# Mutational analysis of an antibody Fv designed against a GNAT family N-acetyltransferase

The target is a GNAT family N-acetyltransferase from Alteromonadales, or possibly one domain of it. The site is a largely helical surface, edged by loops and strands, where hydrophobic side chains lie among lysines and an arginine.

Target sequence: MQTYKEAAIEESDLLTSLVRRAKAHWGYPQEWMEEWKEELTISPSYIASNIVVVLESDKKIVGFFGLELKDGFAYLGHLWIEPSHIGTGLGKLLFAKVCKEALNRGYSTMELVADPNAEGFYRRYGATKIDEVHGSILGTPRVLPRLRLNLKSTNKSLNNDAEKRAF

Starting Fv: VH: QVQLVQSGAEVKKPGASVKVSCKASGYDFFFNDMHWVRQAPGQGLEWMGEIVGFLEVINYNEKFNTRVTMTRDTSTSTVYMELSSLRSEDTAVYYCVLEDFESFSYRLLYWGQGTTVTVSS VL: DIQLTQSPSFLSASVGDRVTITCSASTSGFNVEWYQQKPGKAPKLLIYTTSKLQSGVPSRFSGSGSGTEFTLTISSLQPEDFATYYCHQDGVTGWTFGQGTKLEIK

The predicted pose of the binder on its target:
Amino acid sequence: MQTYKEAAIEESDLLTSLVRRAKAHWGYPQEWMEEWKEELTISPSYIASNIVVVLESDKKIVGFFGLELKDGFAYLGHLWIEPSHIGTGLGKLLFAKVCKEALNRGYSTMELVADPNAEGFYRRYGATKIDEVHGSILGTPRVLPRLRLNLKSTNKSLNNDAEKRAF
Amino acid sequence: QVQLVQSGAEVKKPGASVKVSCKASGYDFFFNDMHWVRQAPGQGLEWMGEIVGFLEVINYNEKFNTRVTMTRDTSTSTVYMELSSLRSEDTAVYYCVLEDFESFSYRLLYWGQGTTVTVSS
Amino acid sequence: DIQLTQSPSFLSASVGDRVTITCSASTSGFNVEWYQQKPGKAPKLLIYTTSKLQSGVPSRFSGSGSGTEFTLTISSLQPEDFATYYCHQDGVTGWTFGQGTKLEIK
């Protein structure tokens, strides 16, 4: 049985563990994973302050997103999938769900900073690069793409009618 | 329940264009993507591109460069594939395919009946 | 870019035989779907997510594999199984099909 629900604050550790497993799936050095420990934490305050939605399958969390509402755009802070579910279409489903959530809250654009390994996924589903975020990890330069998705101009008429009539 | 009905066979000359239609019923375009796949005589399956459902994002196989155009008319539940500057090697059966999503898996469950396009001088 | 290579491209077998078709991917991390196509017909889904049997498909069909190597197995070949079989992956930049394996009687 598959269900979507808002994350409970008590699920902070479970979501943090999922994020770290998913990030490690790309094969990053262990010392980089340790350095990213804080960035790869989903705190109780993050869950309380943002739209954090989990997908459960048979009462197990298999993925989630974190959507942050900014002035003028929505920000996709997190989209994470249990590694055993990569390549099954779960990422596409969660991405569609977060886009729908942002649209239902009146946003016409959504932005994100992507791991380089995930850039192709977001570009396939409509995101375009608008900037680069420059940083480093233990002395190694890293450049991450900042991407933008235009939610309204692609499906203005269809999305509104389909959603309103689906019930 | 899901039905994909394609337009009829076409015979074209090199350099012309062809536009194939696919009317979809029994499914909601919002969550399901439509794909086009072709198969030349005696050959395998070749993906041409997709229309991603709710955003109407269109991704093309780069092999076709700018020769392929895909559009959707939601008022008639019909998608279209147009291939321009036809060559003899474009002779093929063209399928529309509705991607079904269940249990977090991609499935090419619903195929149109196919449209034969013959390009000959 | 994902490339899928099937082996063999052509196979001749008798009713009752056990048949195995392989699919090799250029990259790992993706599942495989298997399709059956008879002449003049659209492909039909057999196996999804590498090993899950599509509803209505006989249990003599099975799929397995991981990483870059995948197999479709028909445990006891029936007359209606003579067809062309395709593997498929949904990659980052689009769909990819194997070149096909034609399975003929005798």

Residues are numbered sequentially along each chain, without an antibody numbering scheme, and binder residues are labelled heavy or light. Nothing here is measured in a laboratory: every structure and every outcome is a computed prediction. Each design is made from, and compared with, the best one so far, called the reference.

## 1. Heavy S103V

Heavy S103 lies in CDR-H3, and its contacts are unknown because the starting Fv cannot be placed reliably on the target. Valine is expected to hurt, so the start remains the reference. The mutant's placement is also uncertain, leaving no structural explanation.

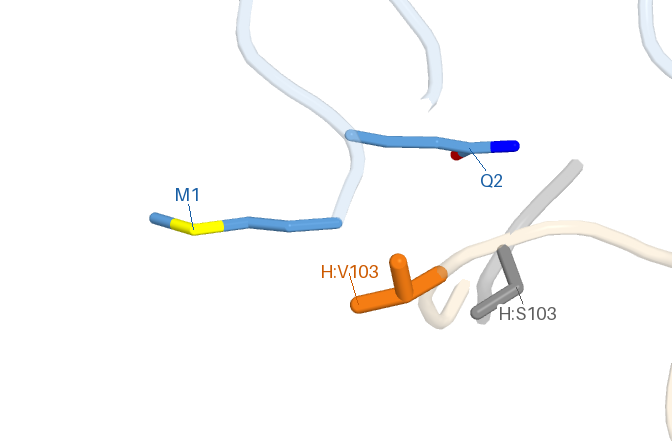
Heavy S103V near target M1 and Q2, with the old binder overlaid on the new pose (old side chain gray, new one orange, target residues blue). Throughout, dashed lines are the polar contacts of just the one model drawn; only those that persist from model to model count as bonds in the text.

## 2. Heavy Y106S

Heavy Y106, also in CDR-H3, likewise has no assignable contacts. Predicted affinity is higher with serine, and this design becomes the reference. The Fv now adopts a defined pose, although heavy S106 makes no consistent contact with the target. Removing the bulky ring may help indirectly, by letting the loop settle against the site.

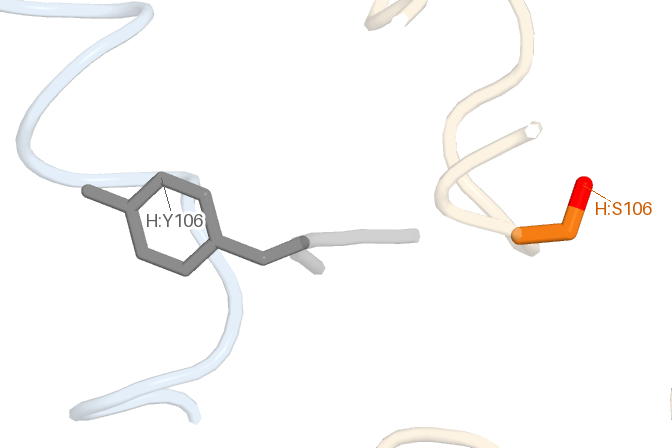
Heavy Y106S, with the old binder overlaid on the new pose and no target residue near enough to draw.

## 3. Heavy F31W and N59D

Heavy F31 in CDR-H1 rests against target A96, K97 and K100, while heavy N59 in CDR-H2 lies against target R124 and hydrogen-bonds to its backbone. The pair is predicted to be strongly deleterious and is dropped. The complex loses its defined pose. Tryptophan may crowd the helix, and aspartate lacks asparagine's hydrogen-bond donor, but their effects cannot be separated.

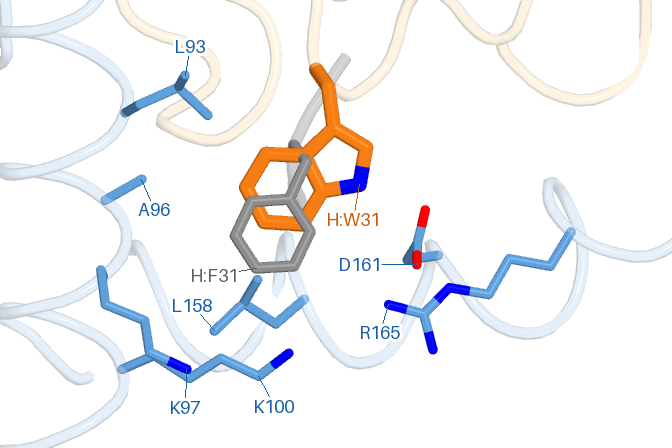
Heavy F31W with target residues including L93, A96, K97 and K100.

## 4. Heavy F29K and L55N

Heavy F29 in CDR-H1 grazes target L158 and D161, and heavy L55 in CDR-H2 sits against target L149, L151 and T154. Together the mutations are predicted to stabilize the complex, and both are carried forward. Heavy K29 has no persistent partner, whereas heavy N55 hydrogen-bonds to the backbone of target Y125. An amide suits an exposed backbone group, so this bond plausibly contributes, though neither mutation is tested alone.

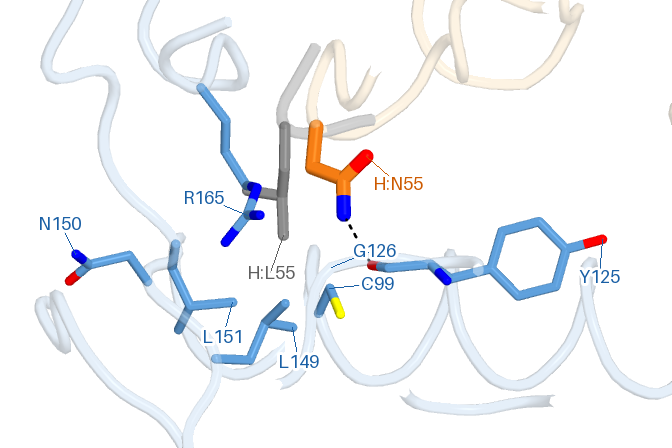
Heavy L55N with target residues including Y125, G126, L149 and L151.

## 5. Light V92D

Light V92 in CDR-L3 covers target G120. With aspartate, predicted affinity is lower, and valine stays. The pose shifts, leaving light D92 only brushing target G87, G89 and R124, while heavy F54 gains contact with target Y125. The cost may come from this rearrangement more than from the charge itself.

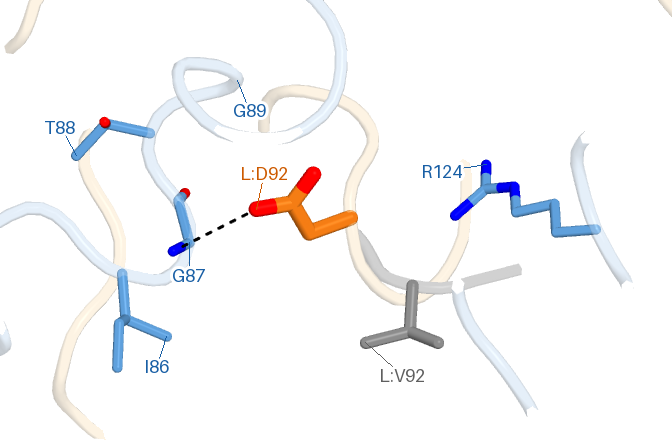
Light V92D near target G87, G89 and R124, with the old binder overlaid on the new pose.

## 6. Heavy E56D

Heavy E56 in CDR-H2 leans on target L158. Shortening it to aspartate is expected to help, and the mutation joins the reference. In the adjusted pose, heavy D56 just reaches target T154, and heavy F104 loses contact with target V62. These contacts do not explain the gain.

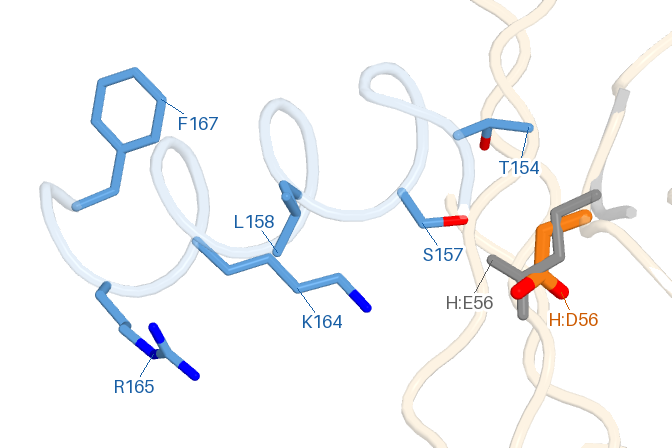
Heavy E56D with target residues including T154, S157 and L158.

## 7. Heavy F54A and D56E

Heavy F54 in CDR-H2 nestles against target F95, A96 and C99, while heavy D56 skims target T154. Predicted affinity is far lower for the double mutant, which is discarded. No reliable pose remains. Restoring glutamate makes this design identical to design 4 except for heavy F54A, so the loss of the pose traces to the alanine. The phenyl ring probably anchors the loop on a hydrophobic patch that a methyl group cannot cover.

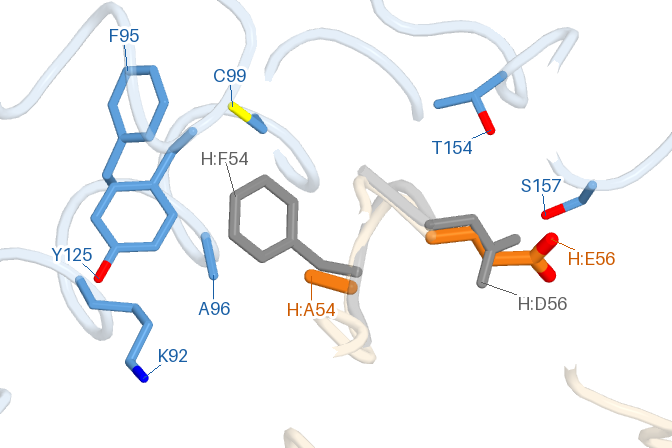
Heavy F54A and D56E overlaid on the earlier design's pose, near target F95, A96, C99 and T154.

## 8. Heavy F31S and light D90E

Heavy F31 now contacts target L93, A96 and K97, and light D90 in CDR-L3 forms a salt bridge with target R124. The combination is predicted to destabilize the complex and is not kept. As the pose shifts, heavy S31 retains only slight contact with target L93, and light E90 gives up the salt bridge and grazes target G87. Heavy F101 also leaves target A96. Reduced hydrophobic packing, the missing charge pair or both could be responsible.

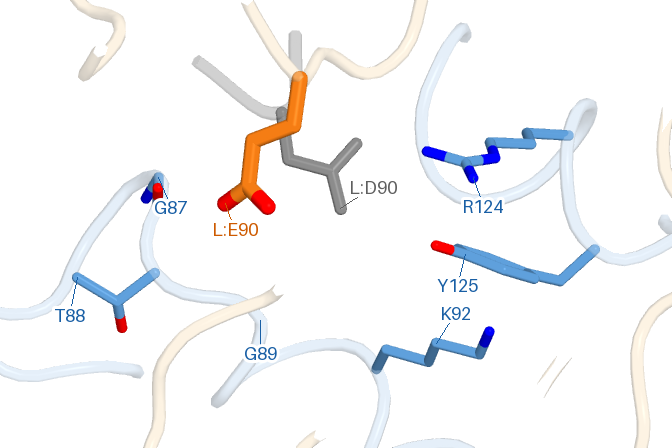
Light D90E with target residues including G87, K92, R124 and Y125.

## 9. Heavy K29S

Heavy K29, introduced in design 4, has no stable contact with the target. Serine is predicted to be beneficial and replaces it in the reference. Heavy S29 has no steady partner either, but the pose changes. The contacts offer no explanation, although an effect on the shape of CDR-H1 is possible.

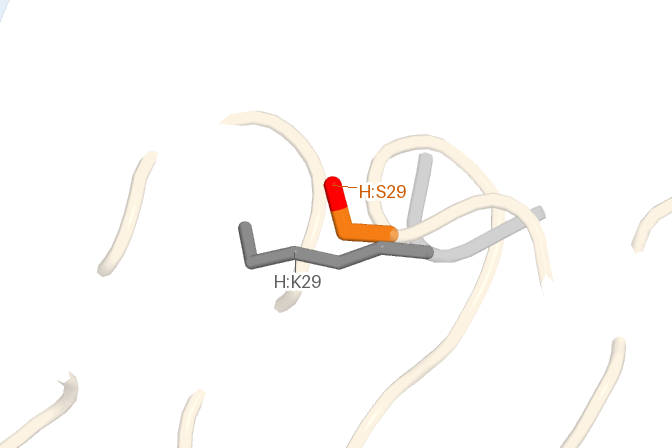
Heavy K29S, with no target residue close enough to show.

## 10. Light V92D

The mutation from design 5 recurs on the current reference, where light V92 still lies against target G120. This time it is predicted to be neutral, and the reference is unchanged. Light D92 keeps that contact, although the pose moves and hydrogen bonds are lost between heavy F104 and target Q2 and between light N31 and target G87. The effect of aspartate here appears to depend on the rest of the binder.

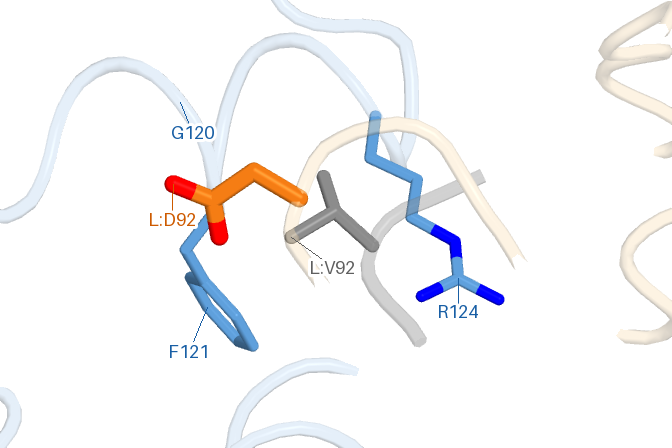
Light V92D beside target G120, F121 and R124.

## 11. Heavy F54Y and light D90E

Heavy F54 contacts target F95, A96, C99 and Y125, and light D90 pairs with target R124. These two conservative mutations are expected to hurt greatly, and neither is retained.

Locally, little seems lost. Heavy Y54 keeps most of the packing and hydrogen-bonds to the backbone of target Y125, while light E90 keeps the salt bridge and also bonds to target Y125. However, the Fv shifts, and heavy F31, F101 and F104 lose interactions with target L93, A96 and Q2, respectively. New ones from heavy E50, F101 and S106 to target K92, G89 and T88 apparently do not compensate. Neither mutation can be singled out.

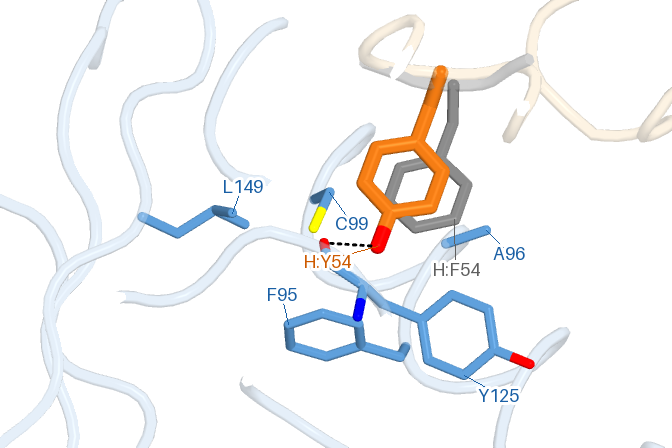
Heavy F54Y among target F95, A96, C99, Y125 and L149.

## 12. Heavy I58N

Heavy I58 in CDR-H2 makes no sustained contact with the target. Asparagine is predicted to destabilize the complex severely, so isoleucine stays. Heavy N58 also lacks a partner, yet the pose changes. Heavy F54 leaves target Y125, heavy F101 slides from target A96 to G89, and heavy F104 loses its bond to target Q2, while contacts form with target K92 and T88. Isoleucine may support the loop conformation that positions its neighbours.

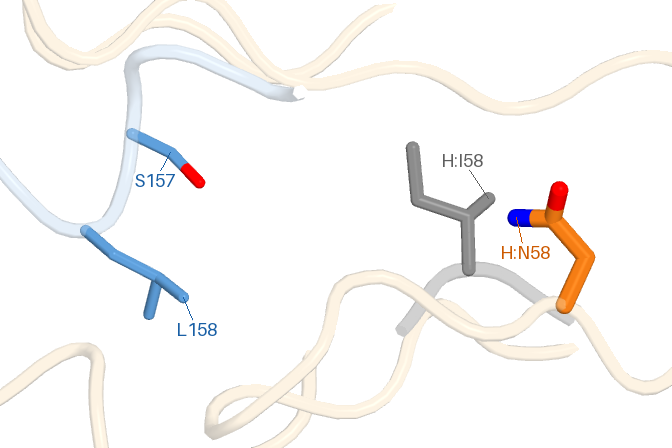
Heavy I58N near target S157 and L158.

## 13. Heavy V52I and F101W

Heavy V52 in CDR-H2 touches target Y125, and heavy F101 in CDR-H3 spans target K92, L93 and A96. Enlarging both lowers predicted affinity, and the reference stands. Each new side chain keeps the same partners, but the pose shifts and the heavy F104 backbone no longer bonds to target Q2. Extra bulk at either position may displace an already close fit.

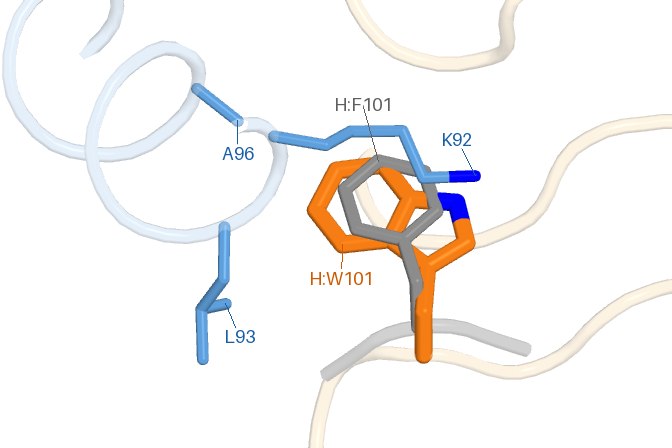
Heavy F101W against target K92, L93 and A96.

## 14. Heavy F31V

Heavy F31, which lies along target L93, A96 and K97, is now mutated alone. Valine is predicted to be highly deleterious and is rejected. Heavy V31 reaches target L93 and makes a backbone hydrogen bond to target K92, but misses target A96 and K97. Heavy F101 moves from target A96 to G89, and light N31 loses its bond to target G87. A short, branched side chain seems unable to cover the helix as the ring does.

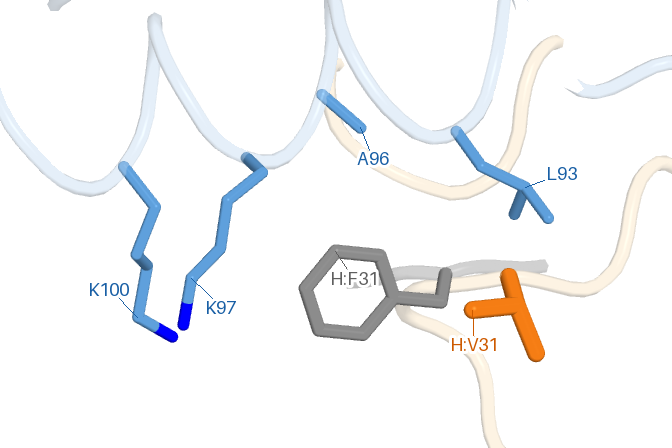
Heavy F31V beside target L93, A96, K97 and K100.

## 15. Heavy S103D

In the current reference, heavy S103 hydrogen-bonds to target Q2. Predicted affinity is much lower with aspartate, so serine is retained. Heavy D103 still bonds to target Q2, but the neighbouring heavy F104 backbone switches from that residue to target T88. Heavy F101 again trades target A96 for G89, and heavy D33 settles against target K92. Since valine also fares worse in design 1, a small, neutral, polar residue may best suit this loop.

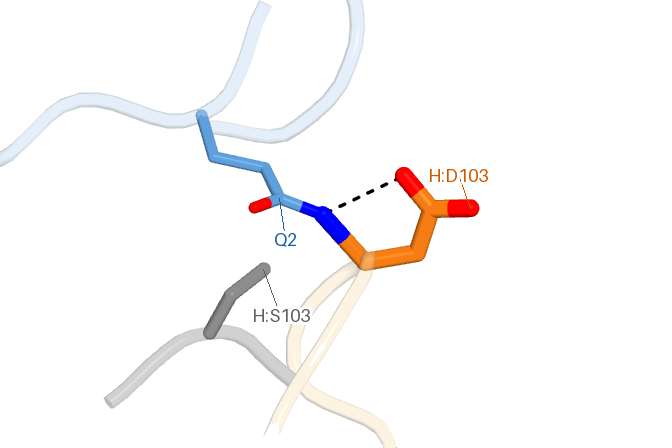
Heavy S103D near target Q2, with the old binder overlaid on the new pose.

## 16. Heavy V52A and F101V

Heavy V52 adjoins target Y125, and heavy F101 covers target K92, L93 and A96. Shrinking both is expected to hurt substantially, and the design is set aside. Heavy A52 still reaches target Y125, but heavy V101 falls short of target A96. The shifted pose loses hydrogen bonds to target Q2 and G87 while adding packing at target K92 and T88. Together with design 13, this suggests a narrow size preference at one or both positions.

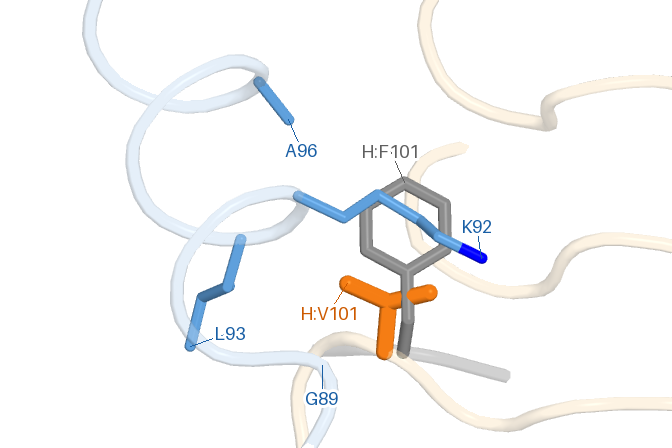
Heavy F101V with target G89, K92, L93 and A96.

## 17. Light N31F

Light N31 in CDR-L1 hydrogen-bonds to the backbone of target G87. Phenylalanine leaves predicted affinity essentially unchanged and is not adopted. The ring rests on target G87, and a shift in pose brings heavy D28 against target R165, and heavy M34 and R72 against target F167. The added packing may offset the lost hydrogen bond.

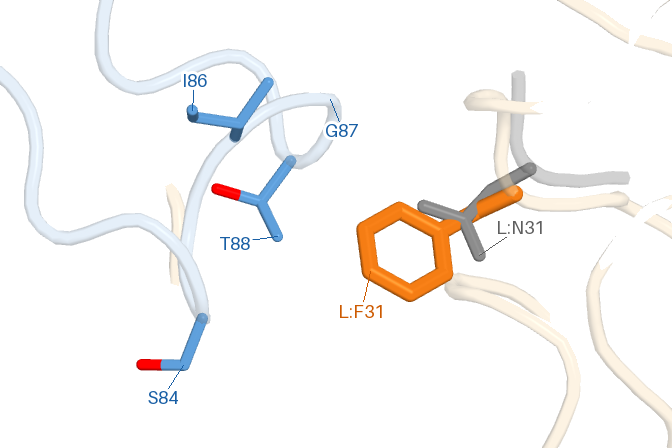
Light N31F near target S84, I86, G87 and T88.

## The best design and what the target favors

Design 9 is the best overall, with a confidently modelled interface and far higher predicted affinity than the start. It carries heavy F29S (by way of lysine), L55N, E56D and Y106S, and its light chain is unchanged.

Final Fv: VH: QVQLVQSGAEVKKPGASVKVSCKASGYDSFFNDMHWVRQAPGQGLEWMGEIVGFNDVINYNEKFNTRVTMTRDTSTSTVYMELSSLRSEDTAVYYCVLEDFESFSSRLLYWGQGTTVTVSS VL: DIQLTQSPSFLSASVGDRVTITCSASTSGFNVEWYQQKPGKAPKLLIYTTSKLQSGVPSRFSGSGSGTEFTLTISSLQPEDFATYYCHQDGVTGWTFGQGTKLEIK

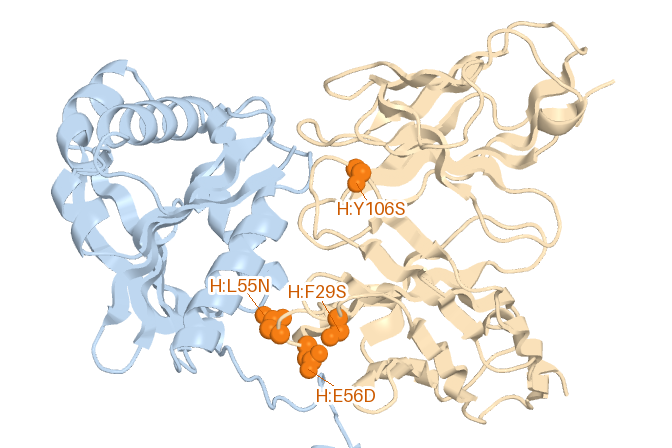
The whole final complex, with the target pale blue, the binder pale orange and side chains that differ from the start as orange spheres.

The predictions favor a core of phenylalanines. Heavy F30, F31, F54 and F101 cover the target helix around A96, while heavy F104 fits among target L55, V62, H85, L90 and L93. The evidence is most direct for heavy F31 and F54, where a single smaller replacement is enough to disrupt the modelled complex. Compact hydrophobic residues complete the packing, with heavy V52 and V57 on target Y125 and light V92 on target G120.

Around this core, the favored design meets the target's positive charges with acids: heavy D33 and E99 pair with target K92, and heavy E50 and light D90 with target R124. Asparagines at heavy 55, heavy 59 and light 31 bond to the target backbone, and heavy S103 and the heavy F104 backbone hold target Q2.

Positions with little direct contact also matter, and the predictions prefer serine at heavy 29 and 106, aspartate at heavy 56 and isoleucine at heavy 58. They disfavor removing the central rings, enlarging or shrinking heavy 52 and 101 together, and placing valine or aspartate at heavy 103. Both paired designs containing light D90E also fare worse. A recurring warning sign is a pose that draws heavy F101 away from target A96, which accompanies lower predicted affinity even when new contacts form elsewhere.